# A minibinder on the active-site face of thioredoxin

The surface this binder covers lies around the active site of thioredoxin I from Sordariales. An exposed tryptophan sits beside a cysteine and a pair of prolines, and nearby loops and a short helix add both nonpolar and polar side chains.

Target sequence: MGGPVKHINSPHELKALLESTQYVIADFYADWCPPCKAIAPKYEELATQHAIPEYLAFAKINVDRVPALAQEHGINSMPSFTFFKDAKRVKVNGALKIEGADYMRLRDAAAKVGKLAQEKADAAEDLKR

The binder is a helical protein of 63 residues, with this starting sequence: SKEEAIRTAREILRRYQEELPSRDRRLILGIRAKYLIKQVREGEISPEEMFEALKAKYEELAQ

Each step makes one or two swaps in the working design, the best one so far, and is compared with it. All structures and outcomes here are computed, and none has been measured in an experiment.

## The binder's second helix and its neighbor

Step 1 makes R32L in the binder's second helix and K57F in its third. The calculation disfavors the pair. Both swaps replace a positive side chain with a hydrophobic one, but neither this variant nor the starting design can be placed reliably on the target, so contacts cannot explain the result.

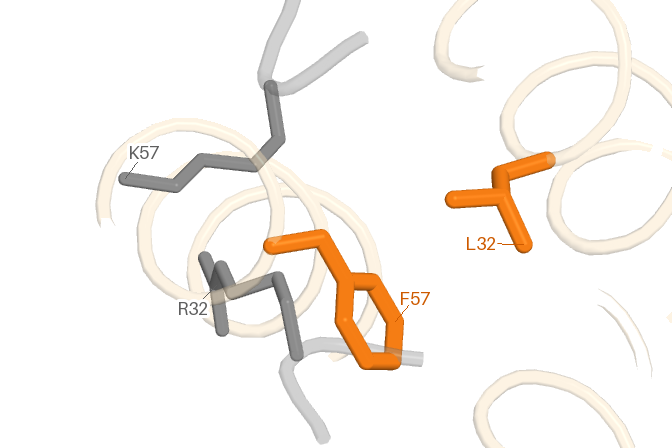
R32L and K57F, with the old binder laid onto the new pose, old side chains in gray and new ones in orange; target residues, blue in other close-ups, are too distant to be drawn. Dashes in these pictures mark polar contacts in a single prediction; a bond that most other predictions lack is treated as absent in the text.

Step 2, again from the starting design, tries D24F and R32V, and is also disfavored. The second helix trades charges for nonpolar groups, and the binder's position remains too uncertain to interpret.

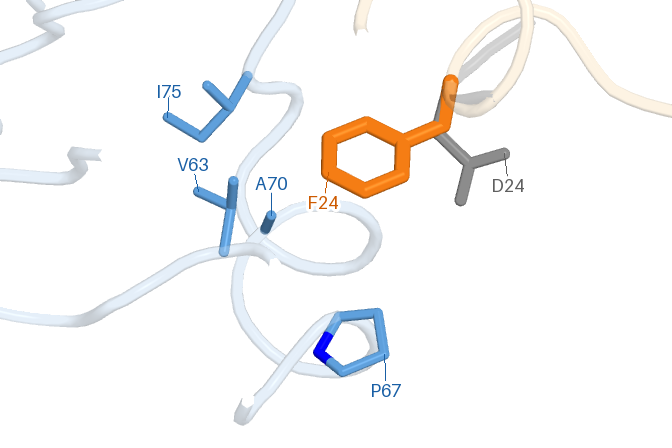
D24F, with the old binder laid onto the new pose, near target V63, P67, A70 and I75.

Step 3 combines R23K with Y35F, and the calculation favors it. The binder now takes up a well-defined position. Its F35 rests against target W32, C33, P34, P35 and M78, while its K23 only grazes target Q71. Phenylalanine is tyrosine without the hydroxyl, which plausibly suits such a nonpolar patch, although this step cannot separate the two swaps. Both enter the working design.

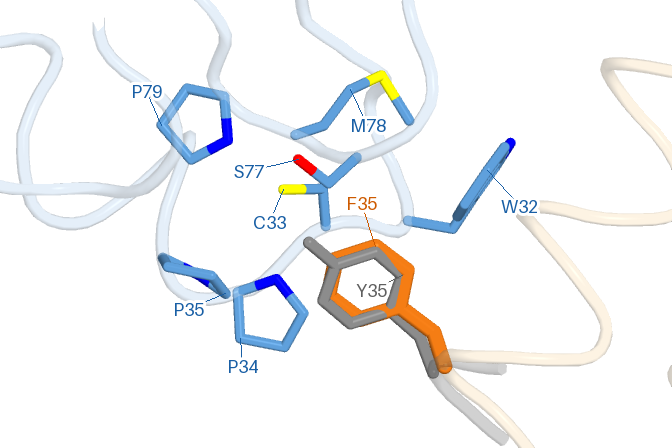
Y35F among target W32, C33, P34, P35 and M78.

Step 4 makes D24L and F35V, a combination the calculation disfavors. Beforehand, binder D24 lies against target P67 and binder F35 covers the active-site patch. Afterward, no reliable placement remains. Valine may be too short to stand in for the ring, though D24L could contribute.

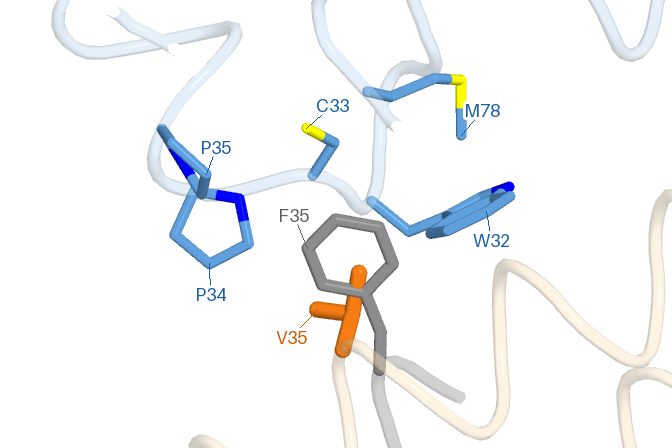
F35V beside target W32, C33, P34, P35 and M78.

## Around target Q71, N76 and D64

Step 5 brings in L27F and I31L, and is favored. Binder L27 touches only target Q71, whereas the larger F27 also reaches A70 and I75. At binder position 31, isoleucine contacts target W32 and N76, while leucine contacts N76 and M78. The ring probably covers more nonpolar surface, and leucine, which branches farther from the backbone, may fit better against the target loop. The swaps share the credit, and both are carried forward.

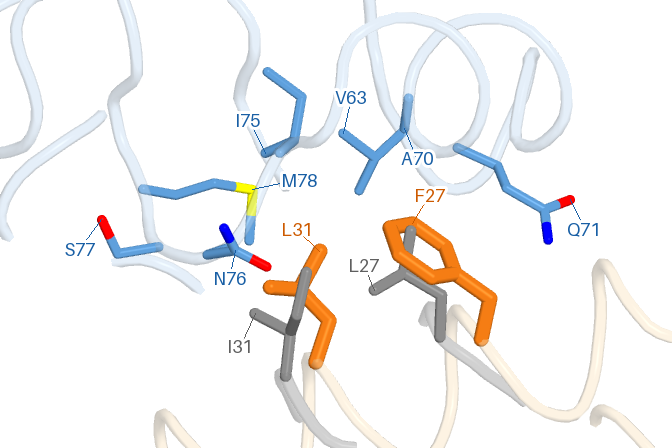
L27F and I31L with target A70, Q71, I75, N76 and M78.

Step 6 introduces K23N and K57N. The calculation prefers the working design. The shorter binder N23 keeps little of lysine's contact with target Q71, and binder N57 gives up a salt bridge to target D64.

Other contacts shift too. Binder R32 pairs with target D64, binder L31 meets target V63, and binder K34 hydrogen-bonds to target N76. Meanwhile binder I28 leaves target V63, binder F35 leaves target C33, and binder E60 is no longer near the like-charged target D64. The losses apparently outweigh the gains, but no single cause stands out.

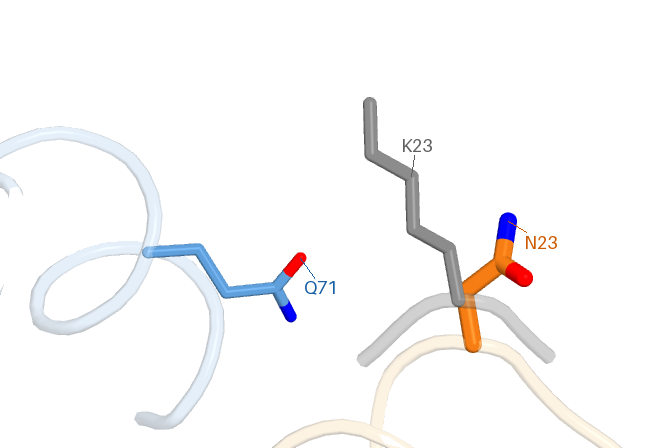
K23N next to target Q71.

## Target W32 and the adjoining loop

Step 7 is the single swap R32K, and the calculation is indifferent to it. Either side chain lies against target W32, as a long, positively charged chain readily can on an aromatic ring. Binder L31 gains contact with target V63 and binder K34 a hydrogen bond to target N76, with no evident benefit. The working design keeps R32.

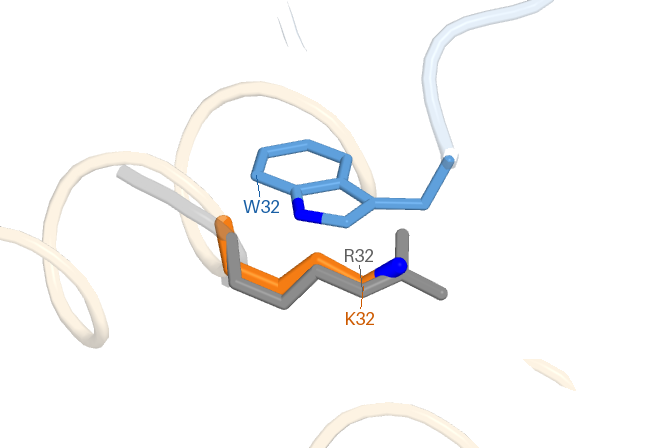
R32K beside target W32.

Step 8 pairs D24L with F35W and comes out disfavored. Binder L24 keeps aspartate's contact with target P67 and adds A68, and binder L31 picks up target V63. Binder W35, however, holds on to target W32 and P35 while losing C33 and P34. The bulkier ring may sit less snugly than phenylalanine, though the loss of the aspartate may matter too.

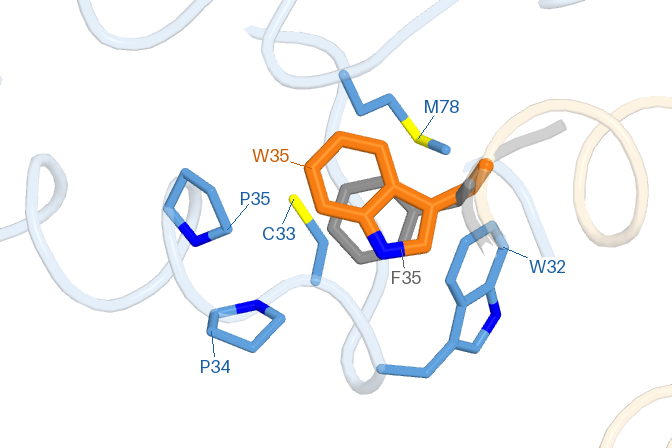
F35W with target W32, C33, P34, P35 and M78.

In step 9 the swaps are L31I and K34L, and the calculation disfavors them. Back as isoleucine, binder position 31 retains target N76 but loses M78. Binder position 34 merely brushes target N76, whether lysine or leucine. This hints that leucine's shape matters at position 31, without isolating it.

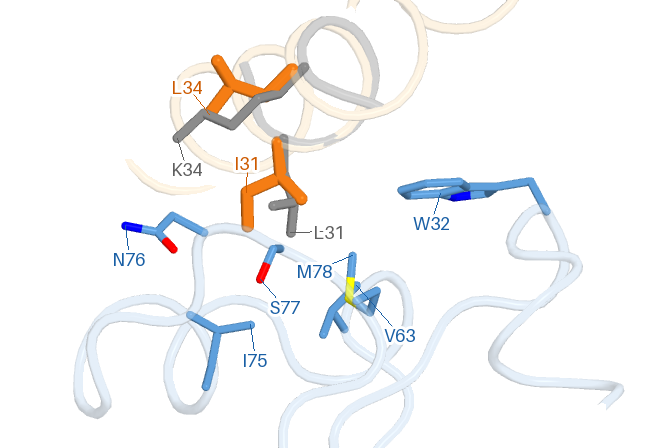
L31I and K34L near target W32, V63, N76 and M78.

Step 10 tries R32V with F35V. It too is disfavored. Binder V32 still touches target W32, but binder V35 keeps only that tryptophan and loses target C33, P34 and P35. A new hydrogen bond from binder D24 to target Q71 does not make up the difference, nor does the parting of binder E60 from target D64. As in step 4, valine seems too small for the patch.

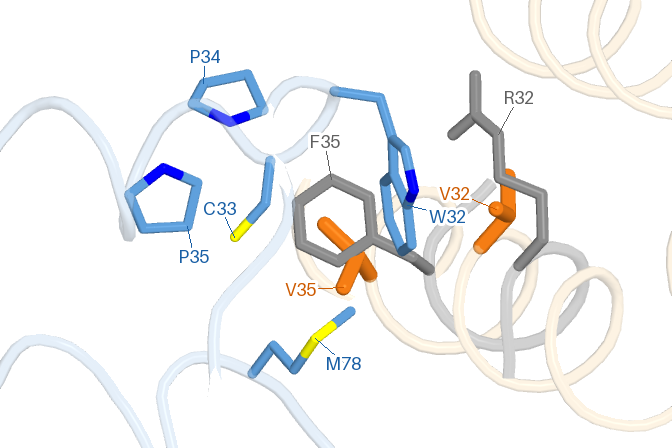
R32V and F35V facing target W32, C33, P34, P35 and M78.

Step 11 makes L31V and Q39R, which the calculation disfavors. In the working design, L31 nestles against target N76 and M78, and Q39 is at the edge of contact with target P34. The variant has no dependable placement. Shortening the leucine may remove useful packing, but the added charge cannot be ruled out as a cause.

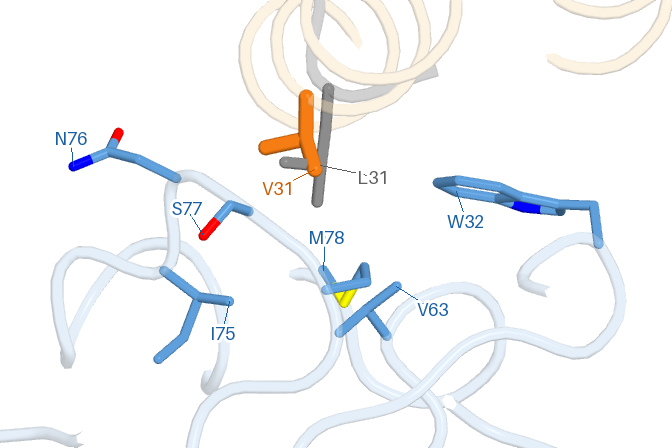
L31V amid target W32, V63, I75, N76 and M78.

## The polar rim and the center of the interface

Step 12 combines K23R and R32K, with an essentially neutral result. Binder R23 keeps lysine's contact with target Q71 and adds a hydrogen bond, while binder K32 stays on target W32. An exposed hydrogen bond competes with water, which may be why it earns so little. Neither swap is kept. Since undoing R23K makes so little difference here, Y35F is the likelier source of the gain in step 3.

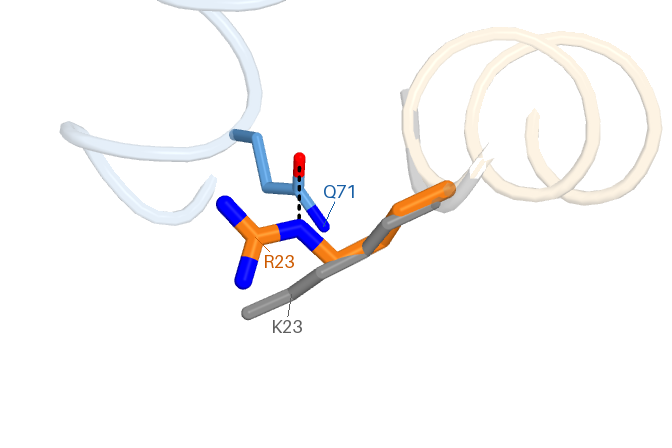
K23R alongside target Q71.

Step 13 makes L31P and R32K, and the calculation strongly disfavors it. A complex with binder L31 on target N76 and M78 gives way to one with no clear arrangement. Because R32K alone is neutral, proline is the probable cause. It lacks the backbone NH needed for helical hydrogen bonding, so it may distort the helix as well as remove leucine's packing.

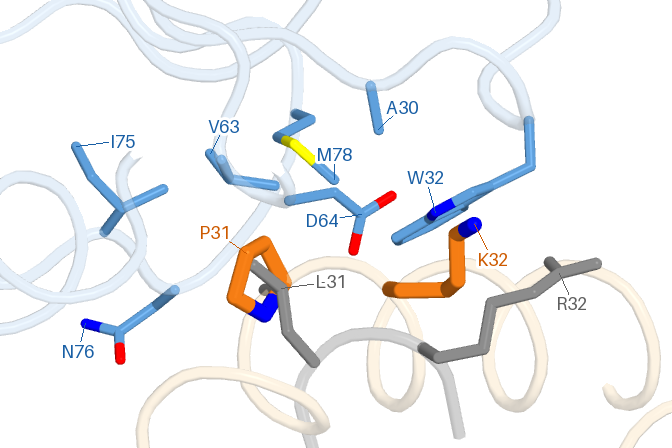
L31P and R32K, with the variant laid onto the earlier design's pose, near target W32, V63, D64, N76 and M78.

Step 14, with K23Y and K57H, is disfavored. Binder Y23 touches target Q71 as lysine does. Binder H57 reaches target W32 and hydrogen-bonds to D64, but the salt bridge is gone. Binder E60 also ceases to lie near that aspartate. Histidine is mostly uncharged at neutral pH, so this step and step 6 both suggest that binder position 57 benefits from a positive charge, although both also alter position 23.

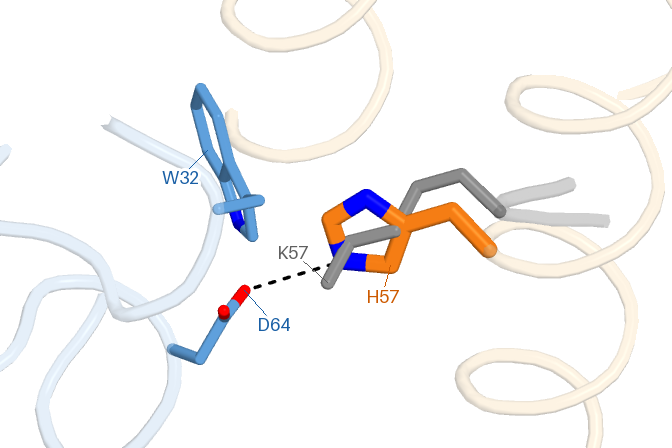
K57H with target W32 and D64.

Step 15 tests R32K with F35Y. The calculation favors the working design over this variant. Binder K32 preserves the contact with target W32, while binder Y35 touches target W32, P34 and P35 but no longer C33. With R32K neutral by itself, the cost points to tyrosine, whose hydroxyl may shift the ring or be awkward to bury on nonpolar surface.

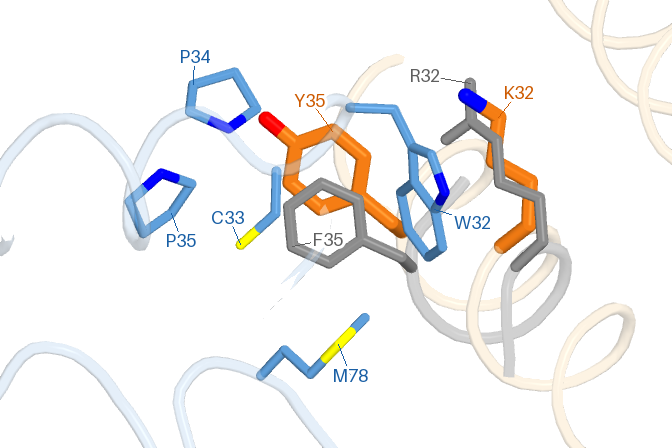
R32K and F35Y by target W32, C33, P34, P35 and M78.

Step 16 introduces F27Y and L31W, and is disfavored by a wide margin. Before the swaps, binder F27 lies on target A70, Q71 and I75, and binder L31 on target N76 and M78. After them, the binder cannot be positioned with confidence. Tryptophan may crowd the target loop, and the new hydroxyl may be unwelcome, but their effects cannot be separated.

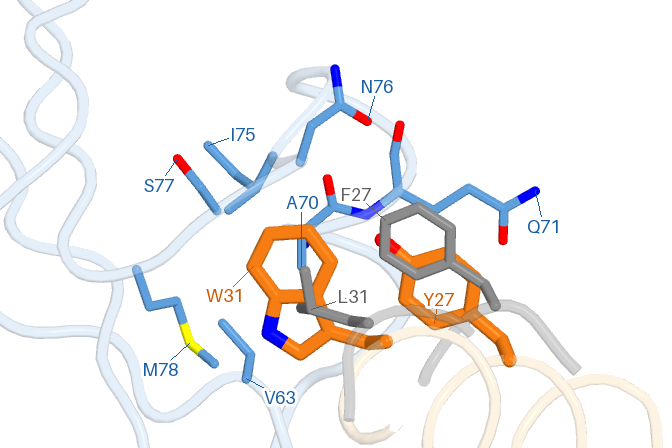
F27Y and L31W near target A70, Q71, I75, N76 and M78.

Step 17 makes L31Y and F35W, which the calculation heavily disfavors. The original side chains cover the target's N76–M78 loop and active-site patch, and with both enlarged the binder finds no settled position. The variant with F35W in step 8 still docks, which suggests that extra bulk at binder position 31 is part of the trouble.

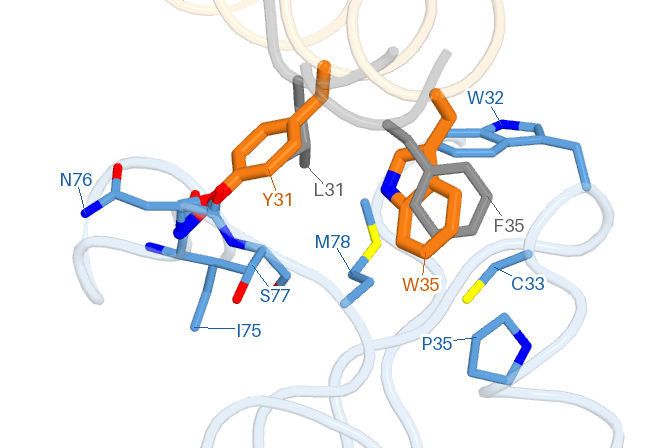
L31Y and F35W with target W32, C33, P35, N76 and M78.

## The target from V63 to P67

Step 18 is the single swap I28R, and the calculation strongly favors it. Binder I28 makes nonpolar contact with target V63 and P67. Arginine keeps the contact with P67 and lies along target D64, forming a salt bridge with its side chain and a hydrogen bond to its backbone.

Nearby, binder L31 takes up target V63, binder K34 hydrogen-bonds to target N76, and binder E60 no longer sits close to target D64. These secondary changes also occur in steps that bring no improvement, so arginine's own interactions are the likelier explanation. Its long chain can preserve packing while its charged tip complements the aspartate. The swap is kept.

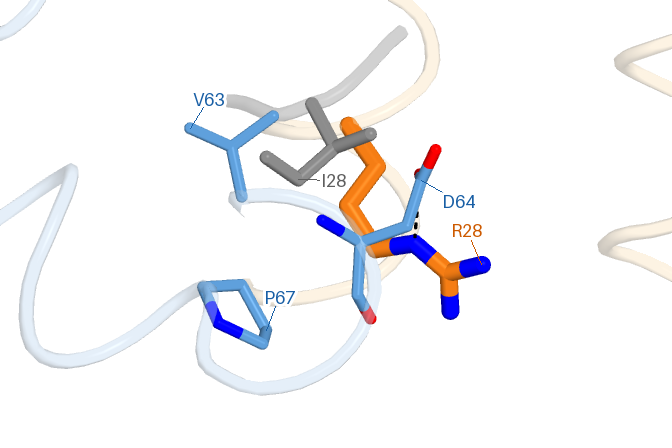
I28R beside target V63, D64 and P67.

## The interface as a whole

The best design overall carries R23K, L27F, I28R, I31L and Y35F. The calculation strongly favors it over the starting design and predicts its interface with confidence.

Final sequence: SKEEAIRTAREILRRYQEELPSKDRRFRLGLRAKFLIKQVREGEISPEEMFEALKAKYEELAQ

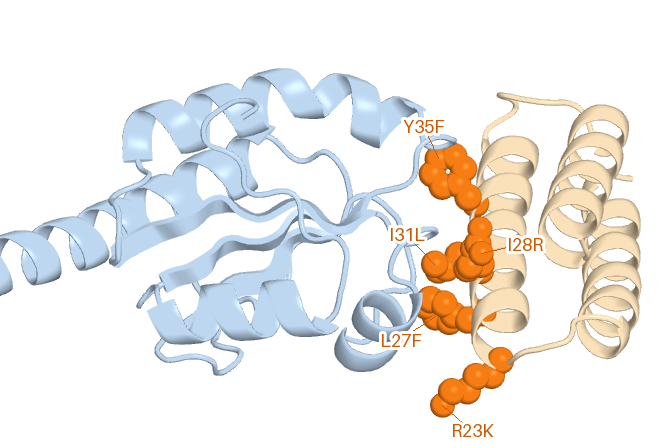
The final complex, with the target in pale blue, the binder in pale orange and side chains that differ from the start as orange spheres.

The predictions favor a binder whose second helix presents closely fitting hydrophobic side chains. Phenylalanine at binder position 35 covers target W32, C33, P34 and P35. Leucine at 31 fits against target V63, N76 and M78, and phenylalanine at 27 rests on target A70 and Q71, though its contribution is never tested alone.

They also favor positive charge facing target D64, most clearly arginine at binder position 28 and probably lysine at 57. Binder D24 on target P67 and binder K34 on target N76 complete the interface, while binder positions 23 and 32 accept lysine or arginine about equally.

The swaps to avoid, judging mostly from paired changes, are valine, tyrosine or tryptophan at binder position 35, proline or a beta-branched or aromatic residue at 31, and loss of the charge at 57. For predicted binding to this surface, matching shape and charge appears to matter more than adding bulk or extra contacts.